# Exploring a nanobody interface with a bacillibactin transport regulator

The target is a bacillibactin transport regulator from Eubacteriales, possibly just one domain of the protein.

Target sequence: MQITPAYLSSLFKKCRDQNISNFITDVRIDAACQLLKNTALSLKIISTQVGYSNQYYFSACFKKKTGMTPSAYREQLS

Starting nanobody (VHH), 114 residues: QVQLVETGGGLVQPGGSLRLSCTASGFTFSIFAMTWYRQAPGKQRELVAVINSDGSRTNYTDSVRGRFTISRDNTKNMVYLQMNSLKPEDTAVYYCNVVGNSSWGQGTQVTVSS

The two are predicted to dock like this:
């Protein structure tokens, strides 16, 4: 097993860059939650408005961040 | 549709400060996060800073952390970038945007040079 200092440095840099990328994902999902709560917009429209080109990918990211699908989230609020 | 107007750029010496402003319209400003990007000549546009919808959370790329501050005023549909301790490497056209939008305004030129 050979974890070098250079490998650790590159992994640390990648994790820091991932932090702002994770923040972007968080804020997209926050906007999606607001749209799910306050509008009757379809999931396709919501996903596009928050910056996803693929509704399936949006739903997967949403579930990863919130623990439930966008549809379940909206139903839970009713 | 979405309209973004950046202002406040200019020529400044290293170590100086500038405050950029962005007026945003055509969407419900208060529910979306806002960003600043920059593009230096011959380089890709890069993310600089992000602020969440109510302004309570911010994040920055490492090269500007501690020097730049993003803020917003939801009553005026404005987002700002306070840029301190400017370096020649900060020279770029700066663009604001709303998260999820793929269209860009004209940007504002920042030039840091002795």
């Amino acid at each position: 097993m050979q974890i070098t200092p250079a490998y650790l440095s590159s992994l640390f840099k990648k994790c820091r860059d991932q932090n702002i990328s994770n923040f972007i994902t968080d804020v997209r999902i926050d906007a999606a939650c607001q749209l799910l709560k306050n509008t009757a917009l379809s999931l396709k429209i919501i996903s596009t408005q928050v910056g996803y080109s693929n509704q399936y990918y949006f739903s997967a990211c949403f579930k990863k961040k919130t623990g439930m699908t966008p549809s379940a989230y909206r139903e839970q609020l009713s | 549709q979405v309209q973004l107007v950046e202002t406040g750029g200019g020529l400044v010496q290293p170590g100086g400060s500038l405050r950029l402003s962005c007026t945003a319209s055509g969407f419900t400003f208060s529910i979306f996060a806002m960003t600043w990007y920059r593009q230096a000549p011959g380089k890709q546009r890069e993310l600089v800073a992000v602020i969440n919808s109510d302004g309570s959370r911010t994040n920055y790329t490492d090269s500007v952390r501690g020097r730049f501050t993003i803020s917003r005023d939801n009553t005026k549909n404005m987002v700002y970038l306070q840029m301190n301790s400017l370096k020649p490497e900060d020279t770029a056209v700066y663009y604001c945007n709303v998260v999820g939008n793929s269209s860009w305004g004209q940007g504002t030129q920042v030039t840091v040079s002795s």

The site is mostly helical, taking in target residues from Arg16 to Thr39 and from Thr48 to Gly51. Numbering is sequential along each chain and follows no antibody scheme.

All structures and binding effects here are computed, and none is measured. Each mutant is compared with the parent sequence, meaning the best design so far.

## V99E/G100M

What happens when CDR3 gains charge and bulk? Binder Val99 rests against target Val27 and Arg28, while Gly100 skims target Thr48 to Gly51.

Result: The predicted effect is negative. The nanobody cannot be placed reliably, and either substitution could be responsible.

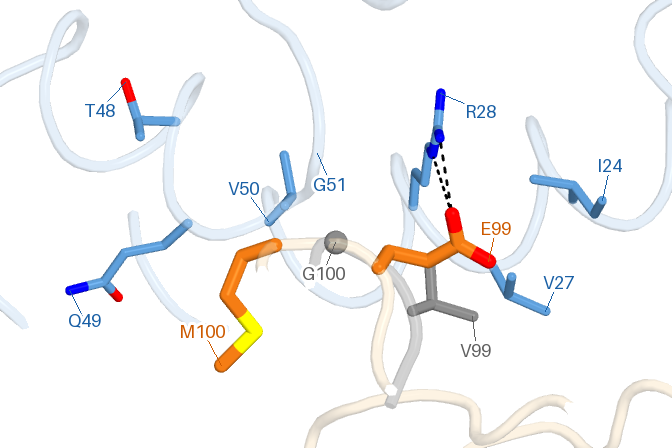
V99E/G100M, with old side chains in gray, new ones in orange, and target residues including Val27, Arg28 and Gln49 in blue. Throughout, dashed lines are the polar contacts of just the one model drawn; the text follows the consensus of the predictions, so the two can differ.

## R57P

Can proline replace Arg57 in CDR2? This arginine lies against target Phe23 and forms a salt bridge with Asp26.

Result: Predicted binding is far weaker, with no dependable model of the complex. Proline removes the charge and restricts the backbone, and both may matter.

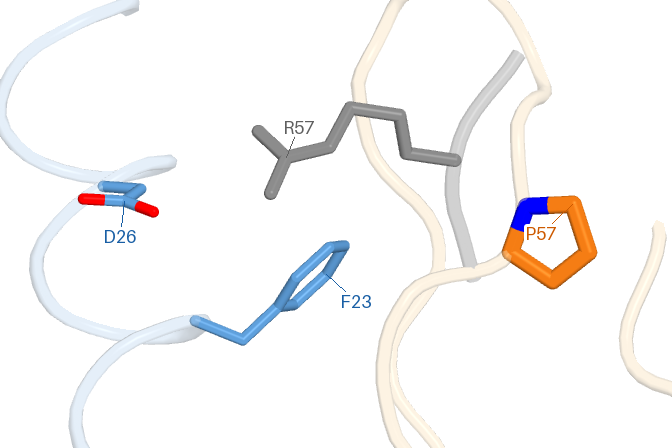
R57P overlaid on the parent's pose, beside target Phe23 and Asp26.

## I31L/R57T

How does leucine in CDR1 combine with threonine in CDR2? Binder Ile31 contacts target Gln34 and Leu35, and Arg57 meets target Phe23 and Asp26.

Result: The pair is strongly disfavored by the calculation, and its placement is uncertain. Losing the salt bridge is a plausible cause, though leucine may contribute.

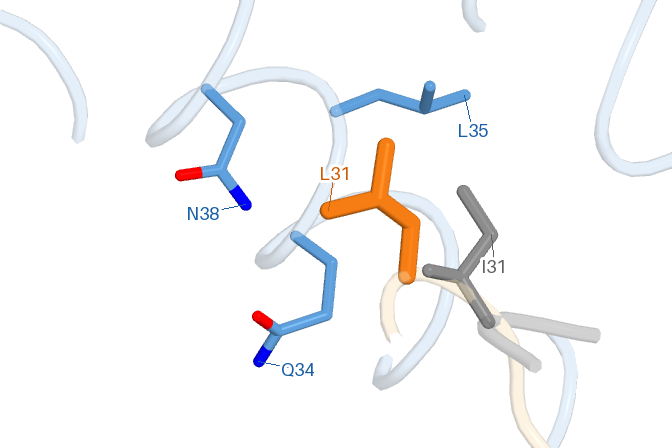
I31L near target Gln34, Leu35 and Asn38.

## F32N/I51M

What do a polar asparagine and a flexible methionine bring? Binder Phe32 in CDR1 sits against target Ala31, while Ile51 in CDR2 grazes target Phe23.

Result: The predicted effect is strongly negative. No reliable binding geometry emerges, perhaps because asparagine gives up the ring's hydrophobic surface, but the substitutions are not tested separately.

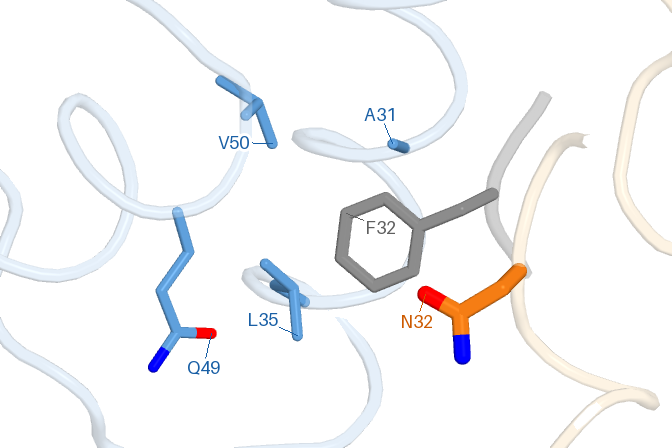
F32N with target Ala31, Leu35, Gln49 and Val50.

## I31W/N52S

What if one side chain grows and another shrinks? Binder Ile31 touches target Gln34 and Leu35, and Asn52 in CDR2 brushes target Phe23 and Val27.

Result: Predicted binding is stronger, and this mutant becomes the parent sequence. Trp31 keeps both contacts and adds target Asn38, while binder Phe32 gains target Leu35. Ser52 only skims target Phe23. The broad indole ring probably covers more of the helix, although serine may share the credit.

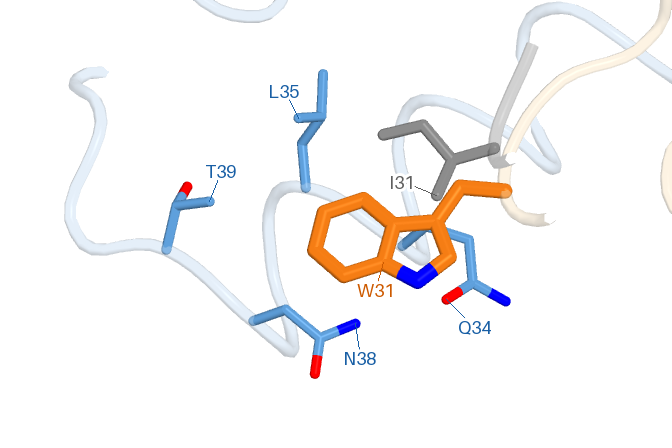
I31W beside target Gln34, Leu35, Asn38 and Thr39.

## R57Y/T58G

How does CDR2 respond to tyrosine followed by glycine? Binder Arg57 engages target Phe23 and Asp26, whereas Thr58 hardly reaches Phe23.

Result: Predicted binding is much weaker, and the arrangement of the complex is unresolved. Tyrosine cannot supply the salt bridge, and glycine may loosen the backbone.

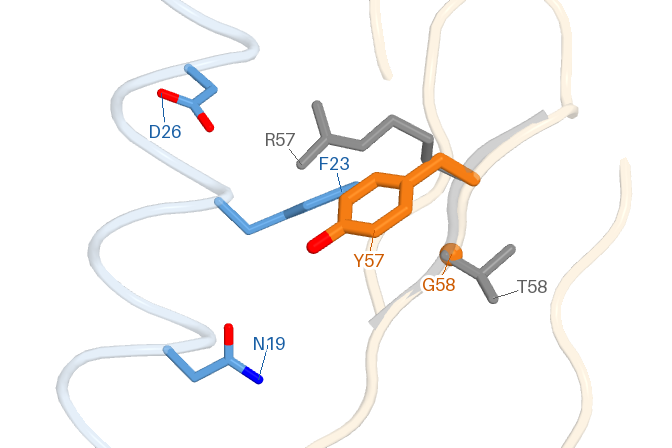
R57Y/T58G overlaid on the parent's pose, with target Asn19, Phe23 and Asp26.

## T58F

Does an aromatic ring at binder position 58 make a difference? The existing threonine has only marginal contact with target Phe23.

Result: The predicted effect is about neutral, so the parent sequence stays. Phe58 remains at the fringe of target Phe23, suggesting that this position adds little to the interface.

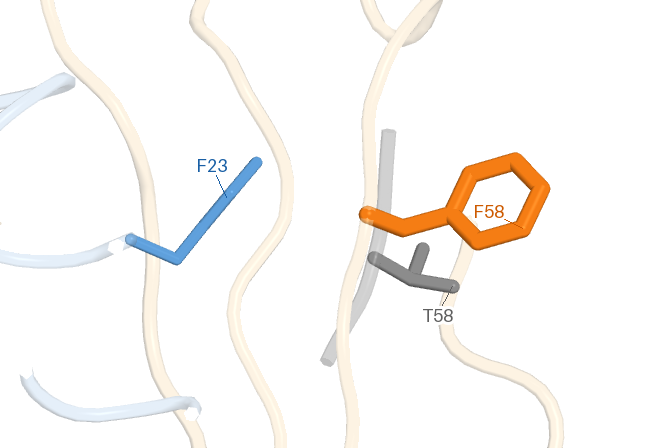
T58F near target Phe23.

## N59M

What follows when a polar CDR2 residue becomes methionine? Binder Asn59 lies against target Ile20 and Phe23.

Result: The substitution is favored by the calculation and carried forward. Met59 retains both contacts and adds target Asn19, although binder framework residue Leu47 loses target Ile20 and Ile24. A nonpolar side chain probably suits the hydrophobic Ile20 and Phe23 better than an amide does.

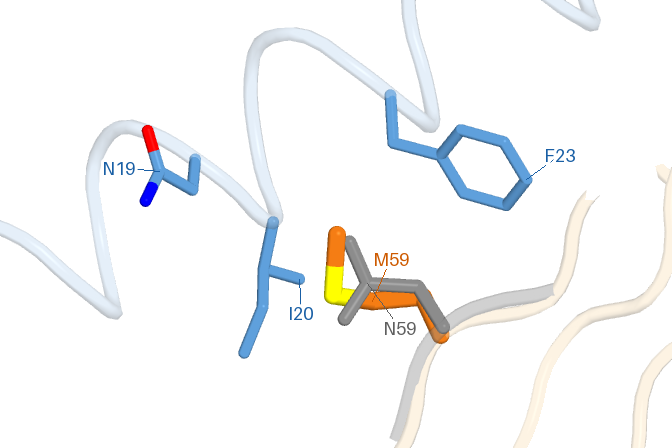
N59M with target Asn19, Ile20 and Phe23.

## R57W/M59V

Can tryptophan and valine serve in this part of CDR2? Binder Arg57 contacts target Phe23 and Asp26, and Met59 covers target Asn19, Ile20 and Phe23.

Result: The predicted effect is large and negative, with no trustworthy placement. The missing positive charge is a likely factor, and valine's own effect is unknown.

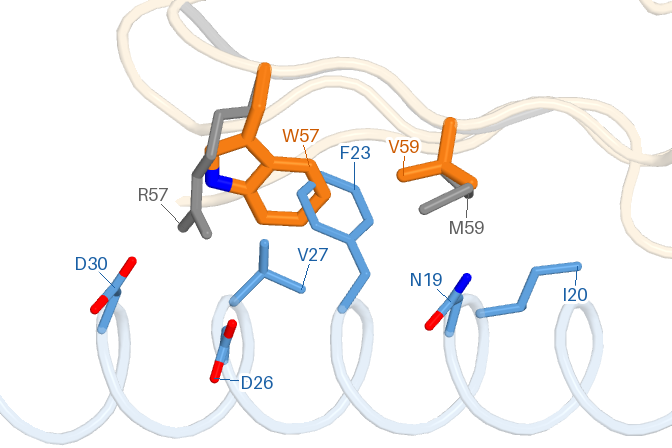
R57W/M59V overlaid on the parent's pose, near target Asn19, Ile20, Phe23 and Asp26.

## R57Y

What does tyrosine do on its own? It replaces binder Arg57, the partner of target Phe23 and Asp26.

Result: Predicted binding is far weaker, and the model settles on no convincing complex. The loss needs no accompanying glycine, which suggests that an aromatic ring cannot make up for arginine's charge pairing.

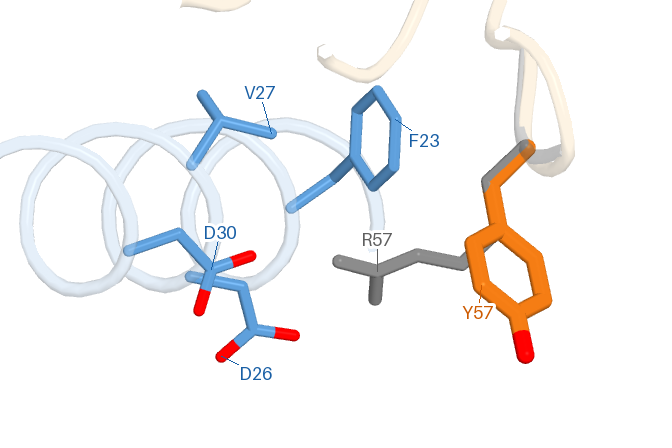
R57Y overlaid on the parent's pose, with target Phe23, Asp26, Val27 and Asp30.

## T58F/M59I

How does phenylalanine fare with isoleucine next door? Binder Thr58 grazes target Phe23, while Met59 meets target Asn19, Ile20 and Phe23.

Result: The predicted effect is positive, and both substitutions enter the parent sequence. The two positions keep the same partners, and binder Trp31 now also reaches target Thr39. Since T58F was neutral earlier, the less flexible isoleucine may be responsible, but it is never tested alone and the local contacts do not explain the gain.

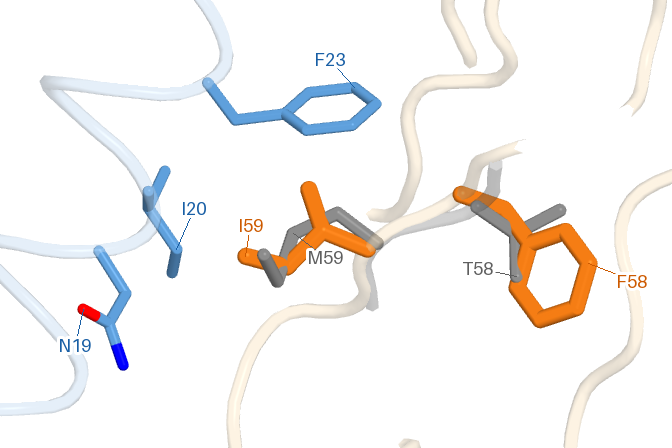
T58F/M59I beside target Asn19, Ile20 and Phe23.

## A33Y

What happens when a small CDR1 residue becomes tyrosine? Binder Ala33 rests its methyl group on target Val27.

Result: This mutant is heavily disfavored by the calculation. Its contacts cannot be assigned reliably, but the space against Val27 may be too tight for a ring.

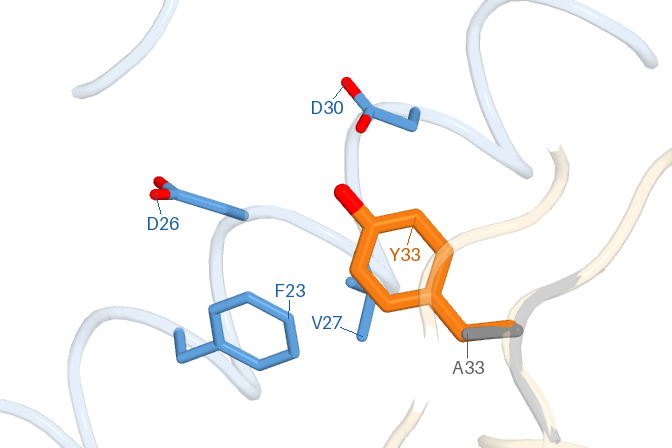
A33Y overlaid on the parent's pose, with target Phe23, Asp26, Val27 and Asp30.

## S52T/V99I

What does one extra carbon at each of two positions do? Binder Ser52 lightly contacts target Phe23 and Val27 in the current parent, and Val99 sits against target Val27 and Arg28.

Result: Predicted binding is much weaker. The nanobody shifts, with Thr52 pressing against target Phe23 and Ile99 keeping target Val27 but trading Arg28 for Ile24. The extra bulk at either position may disturb a close fit.

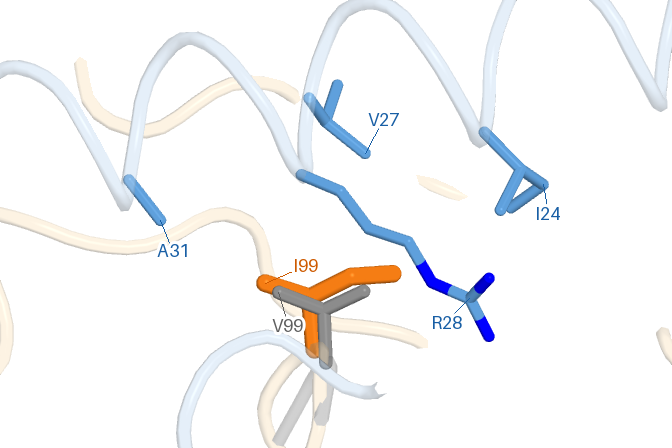
V99I among target Ile24, Val27, Arg28 and Ala31.

## F32Y/V99L

How do an added hydroxyl and a longer aliphatic side chain fit? Binder Phe32 contacts target Ala31 and Leu35, and Val99 contacts target Val27 and Arg28.

Result: The predicted effect is strongly negative. Tyr32 keeps only target Ala31, and Leu99 meets target Ile24 and Val27 but loses Arg28. That exchange echoes Ile99 and hints at a size limit, though tyrosine could also be costly.

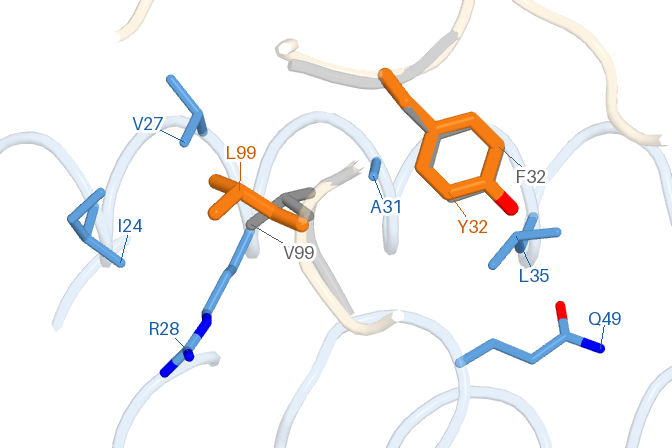
F32Y/V99L with target Ile24, Val27, Arg28, Ala31 and Leu35.

## V50L/G100N

Is there room for larger residues in both CDR2 and CDR3? The binder's Val50 lies against target Phe23 and Ile24, and its Gly100 brushes target Thr48 to Gly51.

Result: The combination is strongly disfavored by the calculation, leaving the binding geometry uncertain. Crowding at either position is possible, as is a need for glycine's backbone freedom.

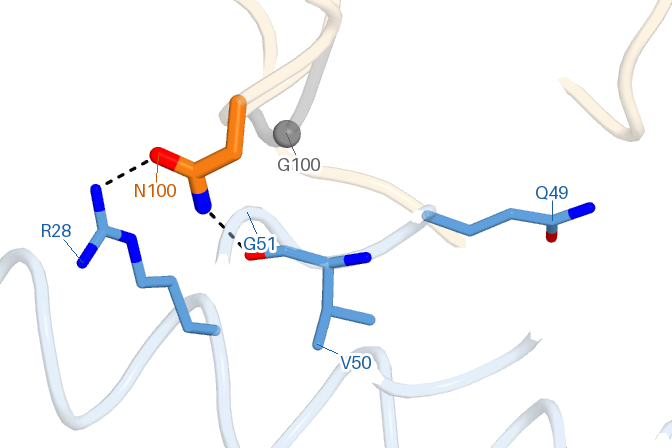
G100N near target Arg28, Gln49, Val50 and Gly51.

## W31I/F58T

What if two positions return to their starting residues? Binder Trp31 spans target Gln34, Leu35, Asn38 and Thr39, while Phe58 skims target Phe23.

Result: Predicted binding is weaker. Ile31 reaches only target Gln34 and Leu35, and binder Phe32 loses Leu35, while Thr58 keeps the same faint contact. This points to tryptophan's reach as the likelier loss.

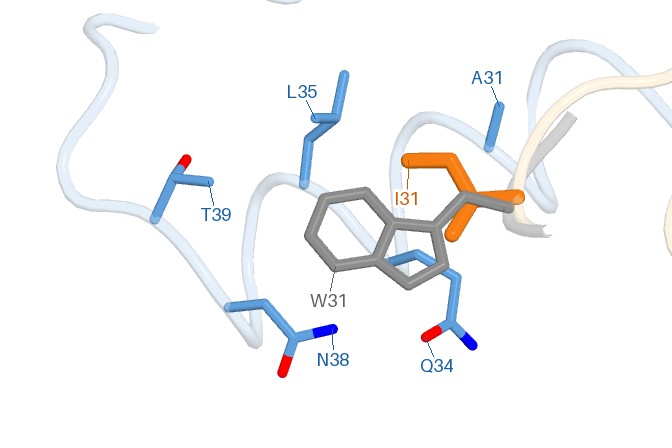
W31I with target Ala31, Gln34, Leu35, Asn38 and Thr39.

## W31L/F58T

How does leucine behave in the same pairing? Again the mutant replaces binder Trp31, on target Gln34, Leu35, Asn38 and Thr39, and Phe58, at the edge of target Phe23.

Result: Predicted binding is far weaker, with no reliable placement. Only position 31 differs from the previous mutant, so leucine appears less suitable than isoleucine. Shape probably matters here as well as hydrophobicity.

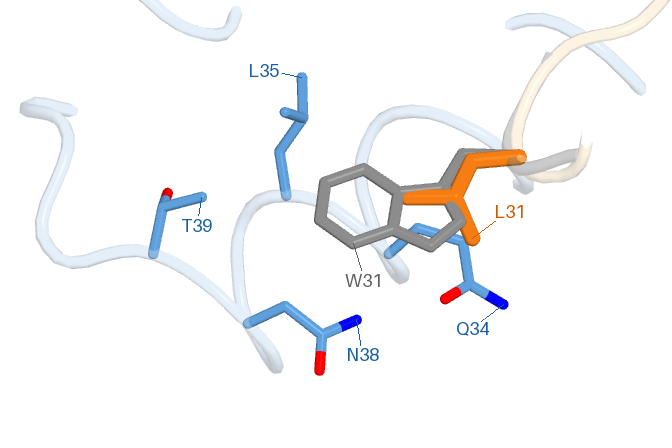
W31L overlaid on the parent's pose, beside target Gln34, Leu35, Asn38 and Thr39.

## R57N/G100K

What happens when a positive charge moves from CDR2 to CDR3? Binder Arg57 pairs with target Asp26 and touches Phe23, while Gly100 grazes target Thr48 to Gly51.

Result: The predicted effect is sharply negative, and the complex is poorly defined. Asparagine cannot form the salt bridge, and lysine may add crowding.

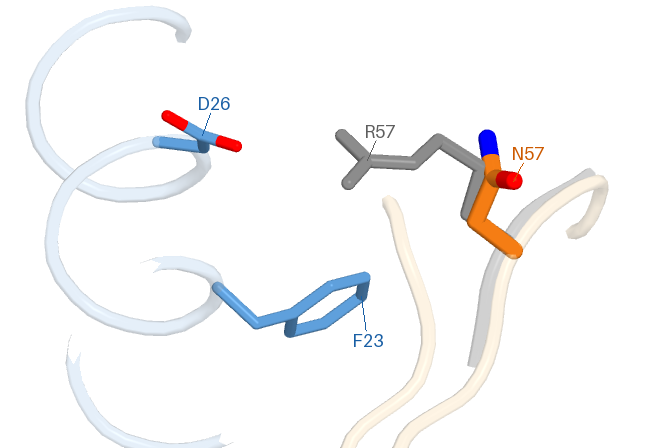
R57N overlaid on the parent's pose, with target Phe23 and Asp26.

## The final design: I31W/N52S/T58F/N59I

The best design is the one produced by T58F/M59I. Its predicted binding is far stronger than that of the starting nanobody, and its interface is modelled with confidence.

Final sequence: QVQLVETGGGLVQPGGSLRLSCTASGFTFSWFAMTWYRQAPGKQRELVAVISSDGSRFIYTDSVRGRFTISRDNTKNMVYLQMNSLKPEDTAVYYCNVVGNSSWGQGTQVTVSS

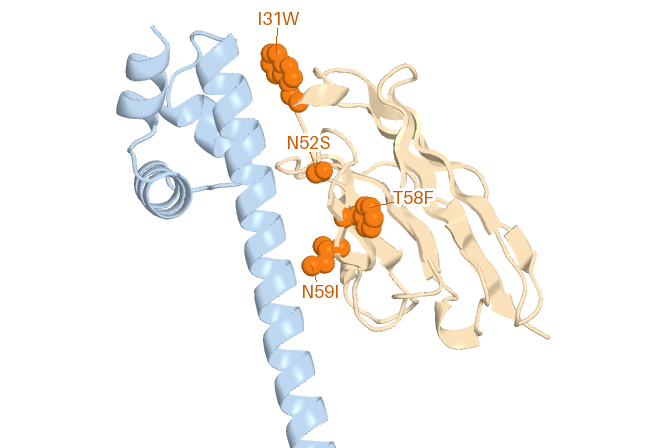
The final complex, with the target in pale blue, the binder in pale orange, and side chains that differ from the start as orange spheres.

## What this target wants from a binder

The predictions favor arginine at binder position 57, lying against target Phe23 and pairing with Asp26. Every mutant that replaces it fares far worse, including two single substitutions. They also favor a broad tryptophan at 31, reaching from target Gln34 to Thr39, and a nonpolar methionine or isoleucine at 59, against target Ile20 and Phe23. Position 58 accepts threonine or phenylalanine.

Binder Phe32, Ala33, Val50 and Val99 supply the remaining hydrophobic contacts. Framework Asp62 forms a salt bridge with target Arg16, which also lies near the like-charged binder Arg65, but neither framework position is varied.

The predictions argue against removing Arg57, placing leucine at 31, or putting a large ring at 33. More tentatively, because the evidence comes from paired substitutions, they favor keeping Phe32 and avoiding extra bulk at binder positions 50, 99 and 100.